Nanobody design against large ribosomal subunit protein mL53

The target is large ribosomal subunit protein mL53 from Decapoda, possibly a single domain of it: MALPFLYHGAITRSAGIFSALAKQCSLLSLKPVKKIEFTFDPFAENAVVVRNALDYFHQGKVRDTNPNCVVKTTIVNDRSESTILVKLVDDKKILFKANNLSTLDILVQYNHLVSSKAKAEESADIAKPKLTKSQKKR

The starting nanobody, numbered sequentially along the chain: QVQLVESGGGLVQAGGSLRLSCAASGSTLRIYDAGWYRQAPGKQRDFLAVIMPRDLPFYADSVKGRFTISRDNAKNTAYLQMNSLKVEDTAVYYCAAIFYYSETRAYWGQGTQVTVSS

The two are predicted to dock like this:
């Protein structure tokens, strides 16, 4: 990804966080997703988290993992909390609320909860009822 | 210190066109997102358009097809081309931007008046 690398180069971020973002971006899959919806006010203070995630999901390589996935972006003007709503093909829903999350947090959790389902179908390595692992960690 | 300077507002007859510009001063910071909003007297500020990286635009339904947002990265400037203007488009128009390396803070221009006469 050229733009994130140009960002990261020599400025305010460490090479480690940039490498982590690039790794997570390479794992993104929309295969198990029926619809993903990004809702945010682009100029509210905490919107950058969801907007950066949106940029990763609009990349052609990610869109090509499931061309039939509906990708919807709703721009609001009320400074409400930014969200990503993921509706899976099995009708389960995952909601990311951007307050208290970084973009890296969202990508890591998305890959753990969603992209892993695509991987499990291909390799059959993911053990059964895995949603329990992600719900708490607590 | 980054500032946004709007230009291109003014008086135009209905059916006419205007092109608004939003230039960022502070030449080392590049626009990440740029957007346009408007506010008519007694109304809330309305979202019109935003342009995101890789020139990805989103529009409010009320202006889709009539307004076009664009950017010139070499000039660090965003534009709003407004065609087929209506009296209802009369408002103060504001640009907003988020910049690379300062991405947690939105910057706003002071506004430029657009008046559409019948």
């Amino acid at each position: 990804m050229a733009l994130p690398f140009l960002y990261h180069g020599a400025i305010t971020r460490s090479a480690g966080i940039f490498s982590a973002l690039a790794k997570q971006c390479s794992l993104l899959s929309l295969k198990p997703v029926k619809k993903i919806e990004f809702t945010f006010d682009p100029f509210a203070e905490n919107a950058v988290v969801v907007r950066n995630a949106l940029d990763y999901f609009h990349q052609g390589k990610v869109r090509d993992t499931n061309p039939n996935c509906v990708v919807k972006t709703t721009i609001v003007n009320d400074r409400s909390e930014s969200t990503i709503l993921v509706k899976l093909v099995d009708d389960k829903k995952i909601l990311f609320k951007a307050n208290n999350l970084s973009t890296l947090d969202i990508l890591v959790q998305y890959n753990h909860l969603v992209s892993s389902k695509a991987k499990a179908e291909e390799s059959a390595d993911i053990a059964k009822p895995k949603l329990t692992k992600s719900q708490k960690k607590r | 210190q980054v500032q946004l300077v709007e230009s291109g507002g003014g008086l135009v007859q209905a059916g006419g066109s205007l092109r608004l510009s939003c230039a960022a001063s502070g030449s080392t910071l590049r626009i990440y997102d740029a957007g346009w909003y408007r506010q008519a007297p007694g109304k809330q500020r309305d979202f019109l358009a935003v342009i995101m990286p890789r020139d990805l635009p989103f529009y409010a339904d009320s202006v889709k097809g009539r307004f076009t947002i664009s950017r010139d990265n070499a000039k660090n400037t965003a534009y709003l081309q407004m065609n087929s203007l209506k009296v209802e488009d009369t408002a103060v128009y504001y640009c907003a931007a988020i910049f690379y390396y300062s991405e947690t803070r939105a910057y706003w221009g002071q506004g430029t008046q657009v008046t559409v006469s019948s």

All structures here, and all calls on whether binding rises, falls or holds, are computed rather than measured.

1. The first candidate carries Y101K in CDR3, where the nanobody's Tyr101 has no stable contact with the target. Computed binding is essentially unchanged, so the starting design remains the reference, meaning the best design so far. Lys101 finds no partner either, which probably explains the indifference.

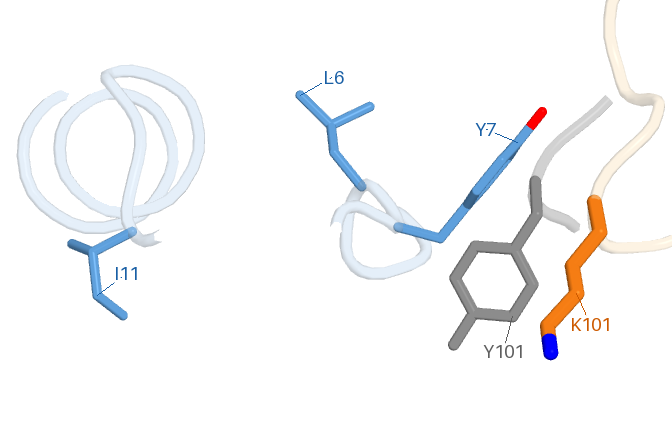
Y101K near target Leu6, Tyr7 and Ile11, with the old side chain gray, the new one orange and target residues blue. In every panel, a dashed line is a polar contact in that particular model; only those that persist from model to model count as bonds in the text.

2. D33T replaces a CDR1 aspartate that lies against target Phe43 and Arg51 and forms a salt bridge with the arginine. Computed binding goes up sharply, and this becomes the reference. Thr33 keeps only the Phe43 contact, while binder Glu103 gains a backbone hydrogen bond to Arg51. Plausibly, burying a carboxylate beside an aromatic ring costs more than the salt bridge repays.

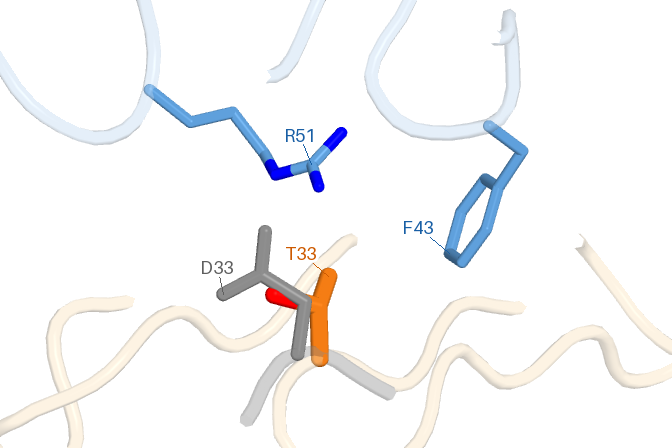
D33T with target Phe43 and Arg51.

3. L56F/T104V alters CDR2 Leu56, which rests on target His58, and CDR3 Thr104, which touches target Val48. The calculation has no real preference, and the reference stands. Phe56 still meets His58, and Val104 reaches target Glu45 as well as Val48. Both sites seem to accept these nonpolar replacements without an evident gain.

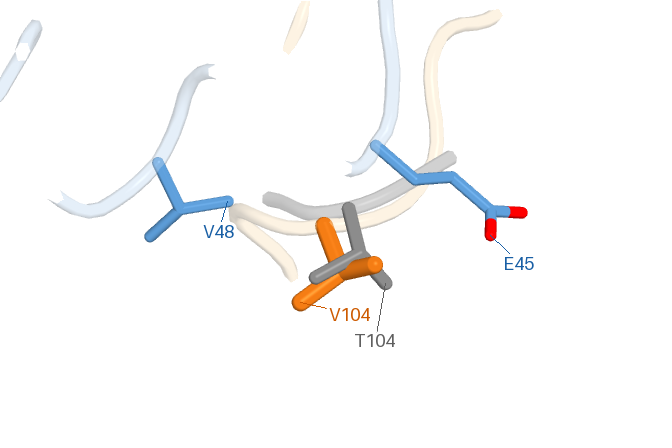
T104V beside target Glu45 and Val48.

4. G35P/R54K/T104Y changes a residue in each CDR: Gly35 grazes target Phe43, Arg54 forms a salt bridge with target Asp55, and Thr104 contacts target Val48. The candidate is strongly disfavored by the calculation and is dropped. It cannot be placed reliably on the target, so there are no new contacts to interpret. Proline may distort the strand at position 35, but any of the swaps could contribute.

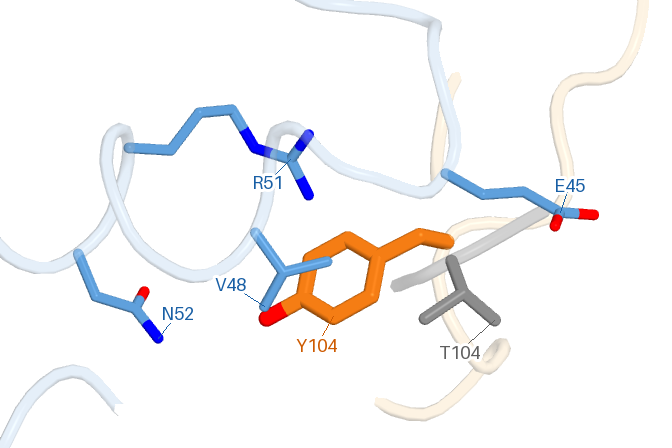
T104Y, laid onto the reference's pose, with target Glu45, Val48, Arg51 and Asn52.

5. In T28I/M52F/P57I, the only binder residue in steady contact beforehand is CDR2 Met52, which sits against target Phe40 and Arg51. This candidate is predicted to bind more tightly, and all three swaps enter the reference. Phe52 keeps those partners and adds target Pro42 and Ile75, while binder Leu56 picks up target Leu54. Ile28 and Ile57 stay out of contact. An aromatic ring filling a hydrophobic patch is the likeliest explanation, though it is not tested alone.

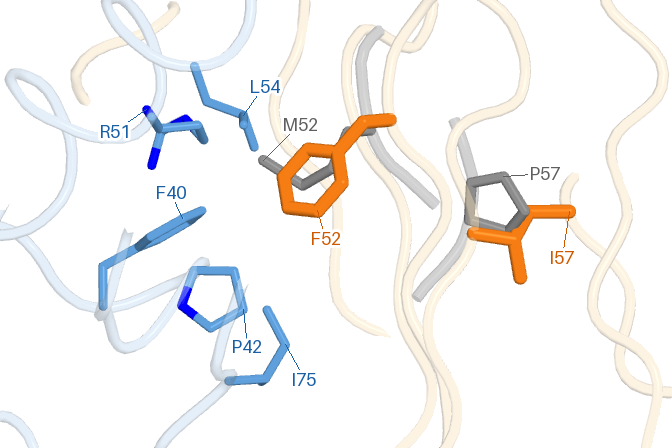
M52F and P57I with target Phe40, Pro42, Arg51, Leu54 and Ile75.

6. V50Y enlarges a CDR2 valine nestled among target Pro42, Phe43 and Ile75. Computed binding goes down steeply, so valine stays. Tyr50 additionally reaches target Phe40, but binder Phe52 loses Phe40 and Pro42 and now meets target Asp55, and binder Thr33 loses Phe43. The larger ring appears to crowd its neighbors out of place.

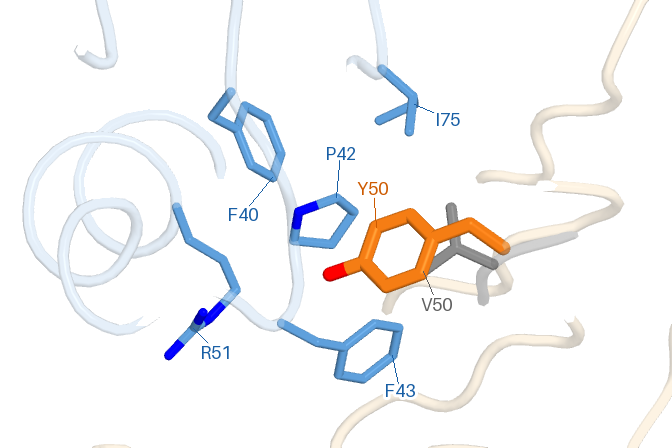
V50Y among target Phe40, Pro42, Phe43, Arg51 and Ile75.

7. G35L/L56E replaces binder Gly35, at the edge of target Phe43, and binder Leu56, which lies on target Leu54 and His58. The pair is predicted to destabilize the complex severely and is not kept. No trustworthy binding arrangement emerges. Leucine may not fit where glycine was, glutamate may suit a nonpolar contact poorly, or both.

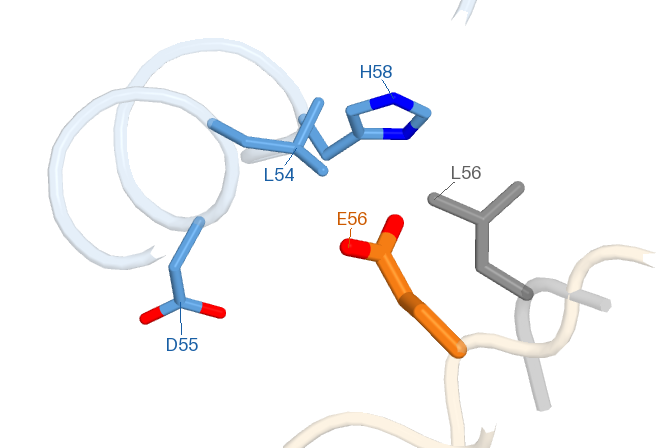
L56E with target Leu54, Asp55 and His58.

8. G35S/P53L/A106K involves binder Gly35 and Pro53, which only brush target Phe43 and Asp55 respectively, and CDR3 Ala106, which presses against Phe43. The candidate is predicted to bind far more weakly, and the reference is retained. Again the model cannot settle on a complex. A long, charged lysine beside Phe43 is a reasonable suspect, but so is the loss of Gly35, shared with candidates 4 and 7.

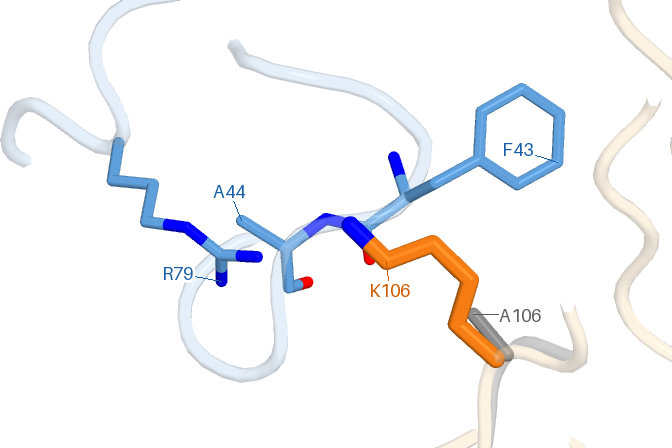
A106K, superimposed on the reference's pose, with target Phe43, Ala44 and Arg79.

9. Y32K/L56R/A97Y changes CDR1 Tyr32, which leans on target Arg51, CDR2 Leu56, on target Leu54 and His58, and CDR3 Ala97, which skims target Phe43. The calculation strongly disfavors the set, and it is discarded. Lys32 trades Arg51 for a hydrogen bond to target Asn52, Arg56 keeps His58 but loses Leu54, and Tyr97 remains marginal to Phe43. Lost nonpolar contact or positive charge near Arg51 could be responsible, though the effects cannot be separated.

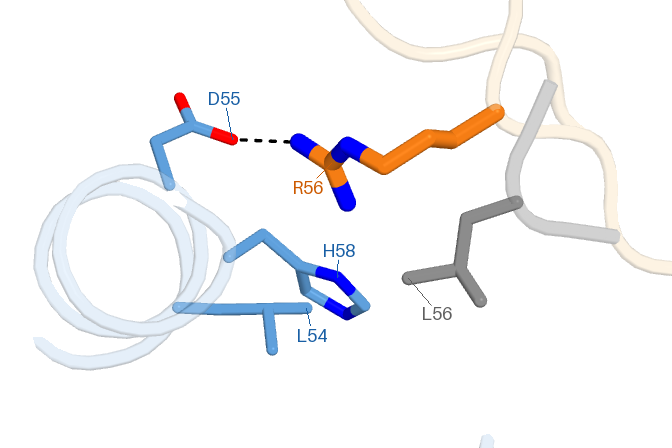
L56R beside target Leu54, Asp55 and His58.

10. A96G removes a methyl group at the base of CDR3 that touches target Phe43. Computed binding goes down, and Ala96 is retained. Gly96 hardly reaches the ring, and framework Phe47 loses its contact with target Asn77. Even this small piece of packing seems to matter, although glycine's flexibility may also play a part.

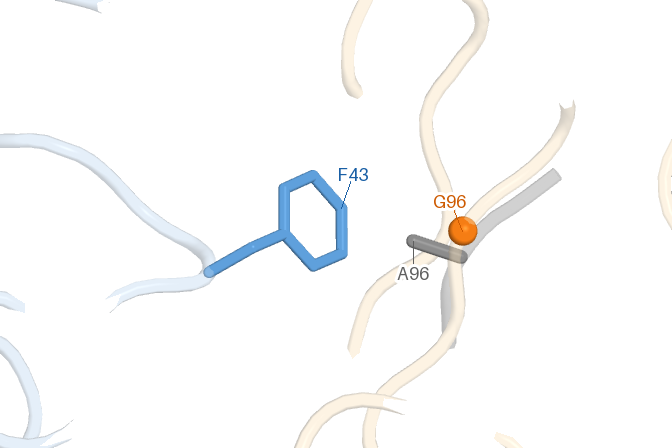
A96G next to target Phe43.

11. F52M/F58V/T104M replaces binder Phe52 (against target Phe40, Pro42, Arg51 and Ile75), CDR2 Phe58 (against target Thr73 and Ile75) and binder Thr104 (against target Val48). Predicted binding holds about level, so the reference stays. Met52 contacts Phe40 and target Leu54, Val58 and Met104 keep their predecessors' partners, and binder Arg54 gains target His58. Phe52 is apparently not indispensable, though opposing effects could be cancelling.

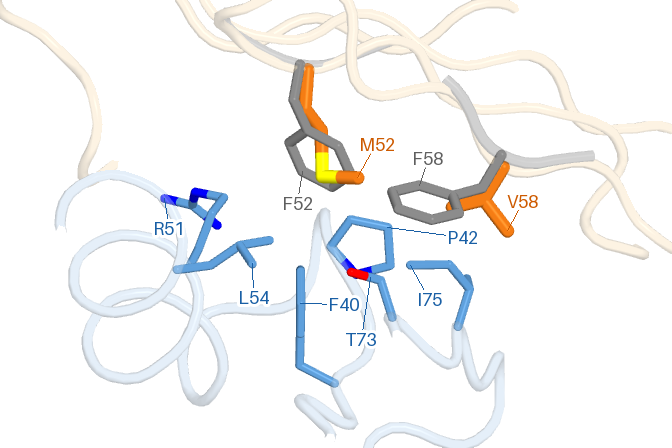
F52M and F58V with target Phe40, Pro42, Arg51, Leu54, Thr73 and Ile75.

12. R54M swaps out the CDR2 arginine that forms a salt bridge with target Asp55, hydrogen-bonds to its backbone and touches target Gln59. The change is predicted to destabilize the complex and is not adopted. Met54 makes no lasting contact, suggesting that this site needs arginine's charge and hydrogen-bond donors more than a long side chain.

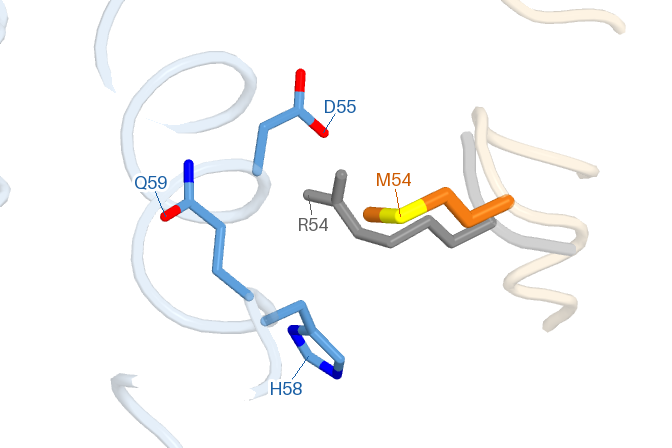
R54M with target Asp55, His58 and Gln59.

13. Y32T/F58V shrinks two binder aromatics, Tyr32 on target Arg51 and Phe58 on target Thr73 and Ile75. The calculation favors the pair, making it the new reference. Thr32 has no stable contact, while Val58 keeps both partners. Binder Arg54 gains target His58, and binder Phe47 loses target Asn77. Valine seems sufficient against the target strand, but the contacts do not clearly explain the gain, and neither swap is isolated.

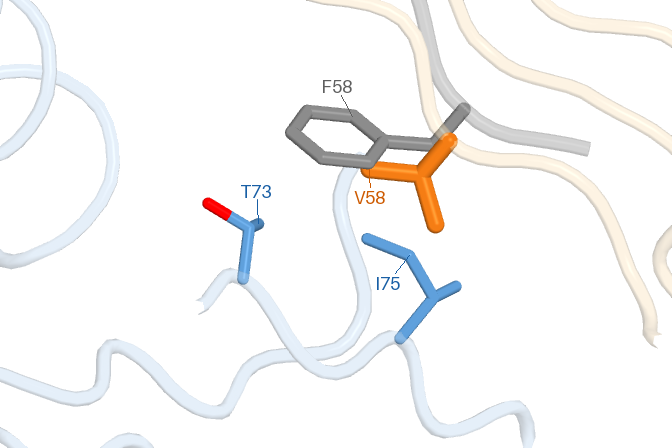
F58V against target Thr73 and Ile75.

14. T33Q/I98W enlarges binder Thr33, which touches target Phe43, and CDR3 Ile98, which touches both Phe43 and target Arg51. Much weaker binding is predicted, and neither swap is kept. Gln33 leaves Phe43 to lie against Arg51 and hydrogen-bond with it, while Trp98 contacts target Pro42 and Phe43. Binder Val50 loses Phe43, and binder Phe52 loses Pro42. As with V50Y, extra bulk probably disrupts the surrounding packing.

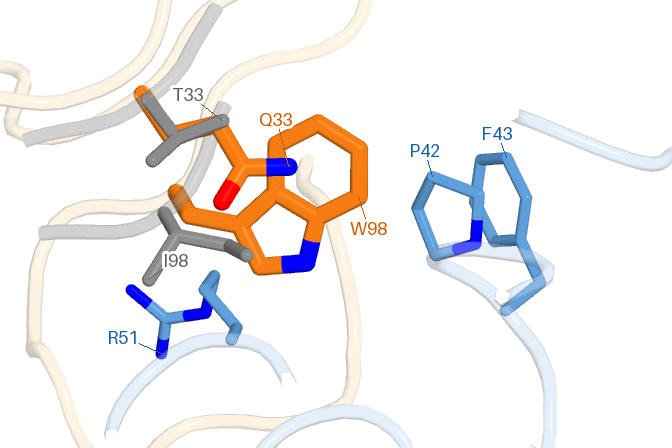
T33Q and I98W with target Pro42, Phe43 and Arg51.

15. F52P replaces the CDR2 ring that now spans target Phe40, Pro42, Arg51, Leu54 and Ile75. Computed binding falls a long way, so Phe52 stays. No dependable complex is obtained. Proline likely lacks the reach of phenylalanine or methionine, and its constrained backbone may reshape the loop.

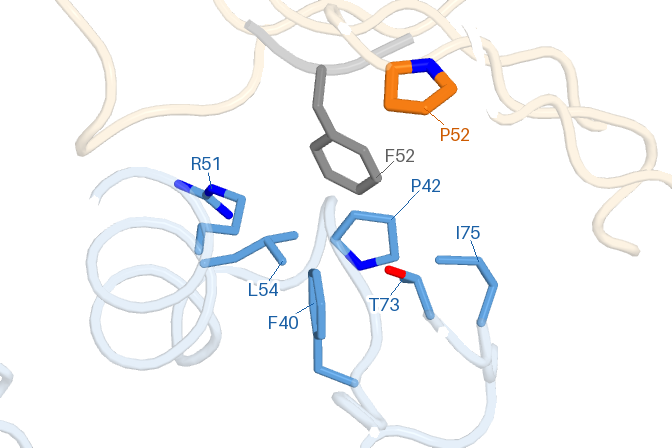
F52P with target Phe40, Pro42, Arg51, Leu54, Thr73 and Ile75.

16. E103D shortens the CDR3 glutamate that has a backbone hydrogen bond to target Arg51. Computed binding is about the same, leaving the reference in place. Asp103 has no persistent contact, so that hydrogen bond probably contributes little and is unlikely to explain the gain from D33T.

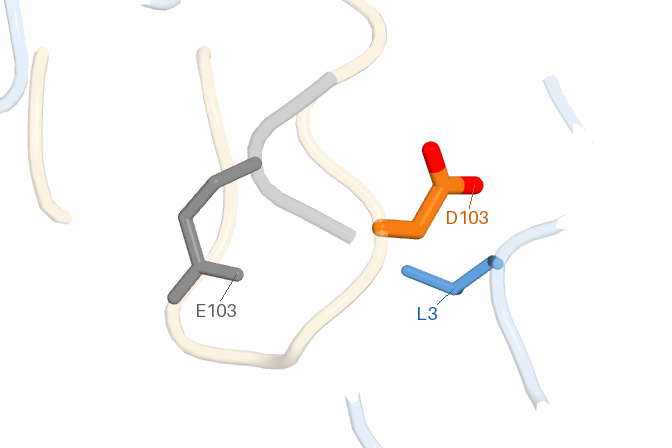
E103D near target Leu3, with the earlier binder laid onto the new pose.

The best design overall is candidate 13, which carries T28I/Y32T/D33T/M52F/P57I/F58V. It is predicted to bind far more tightly than the starting nanobody, with a confidently modelled interface.

Its sequence: QVQLVESGGGLVQAGGSLRLSCAASGSILRITTAGWYRQAPGKQRDFLAVIFPRDLIVYADSVKGRFTISRDNAKNTAYLQMNSLKVEDTAVYYCAAIFYYSETRAYWGQGTQVTVSS

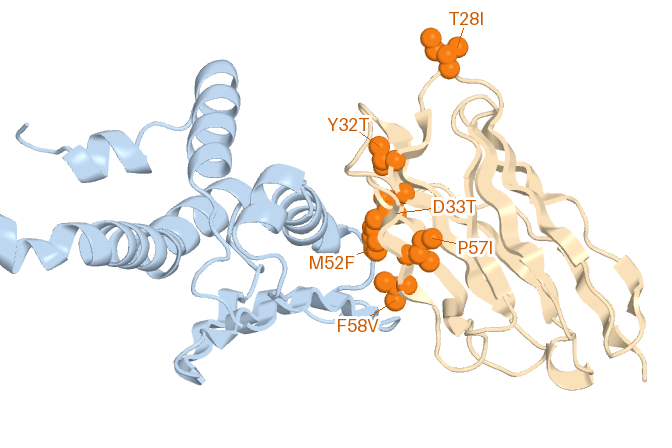
The whole final complex, with the target pale blue, the binder pale orange and side chains that differ from the start as orange spheres.

The predictions favor a snug, uncharged pocket around target Phe43, formed by binder Thr33, Val50, Ala96, Ile98 and Ala106 together with framework Tyr37 and Trp108. Size matters in both directions: valine is preferred to tyrosine at 50, and alanine to glycine at 96. The clearest single gain comes from a small, neutral threonine at 33, even at the price of a salt bridge.

Beside that pocket, the calculation favors a large hydrophobic residue at binder position 52, covering target Phe40, Pro42 and Ile75. Binder Leu56 lies on the target helix, and valine is enough at binder position 58. The polar interaction with the best support is between binder Arg54 and target Asp55. Binder positions 101, 103 and 104 look more permissive, while the framework contacts of Arg45 with target Asn77 and of Phe47 with target Ile75 are untested.

The predictions argue against bulk at binder position 50, proline at 52 and removing the charge at 54. With less certainty, because these swaps come only in combinations, they also argue against replacing Gly35, enlarging 33 and 98, and placing a charge at 56 or 106.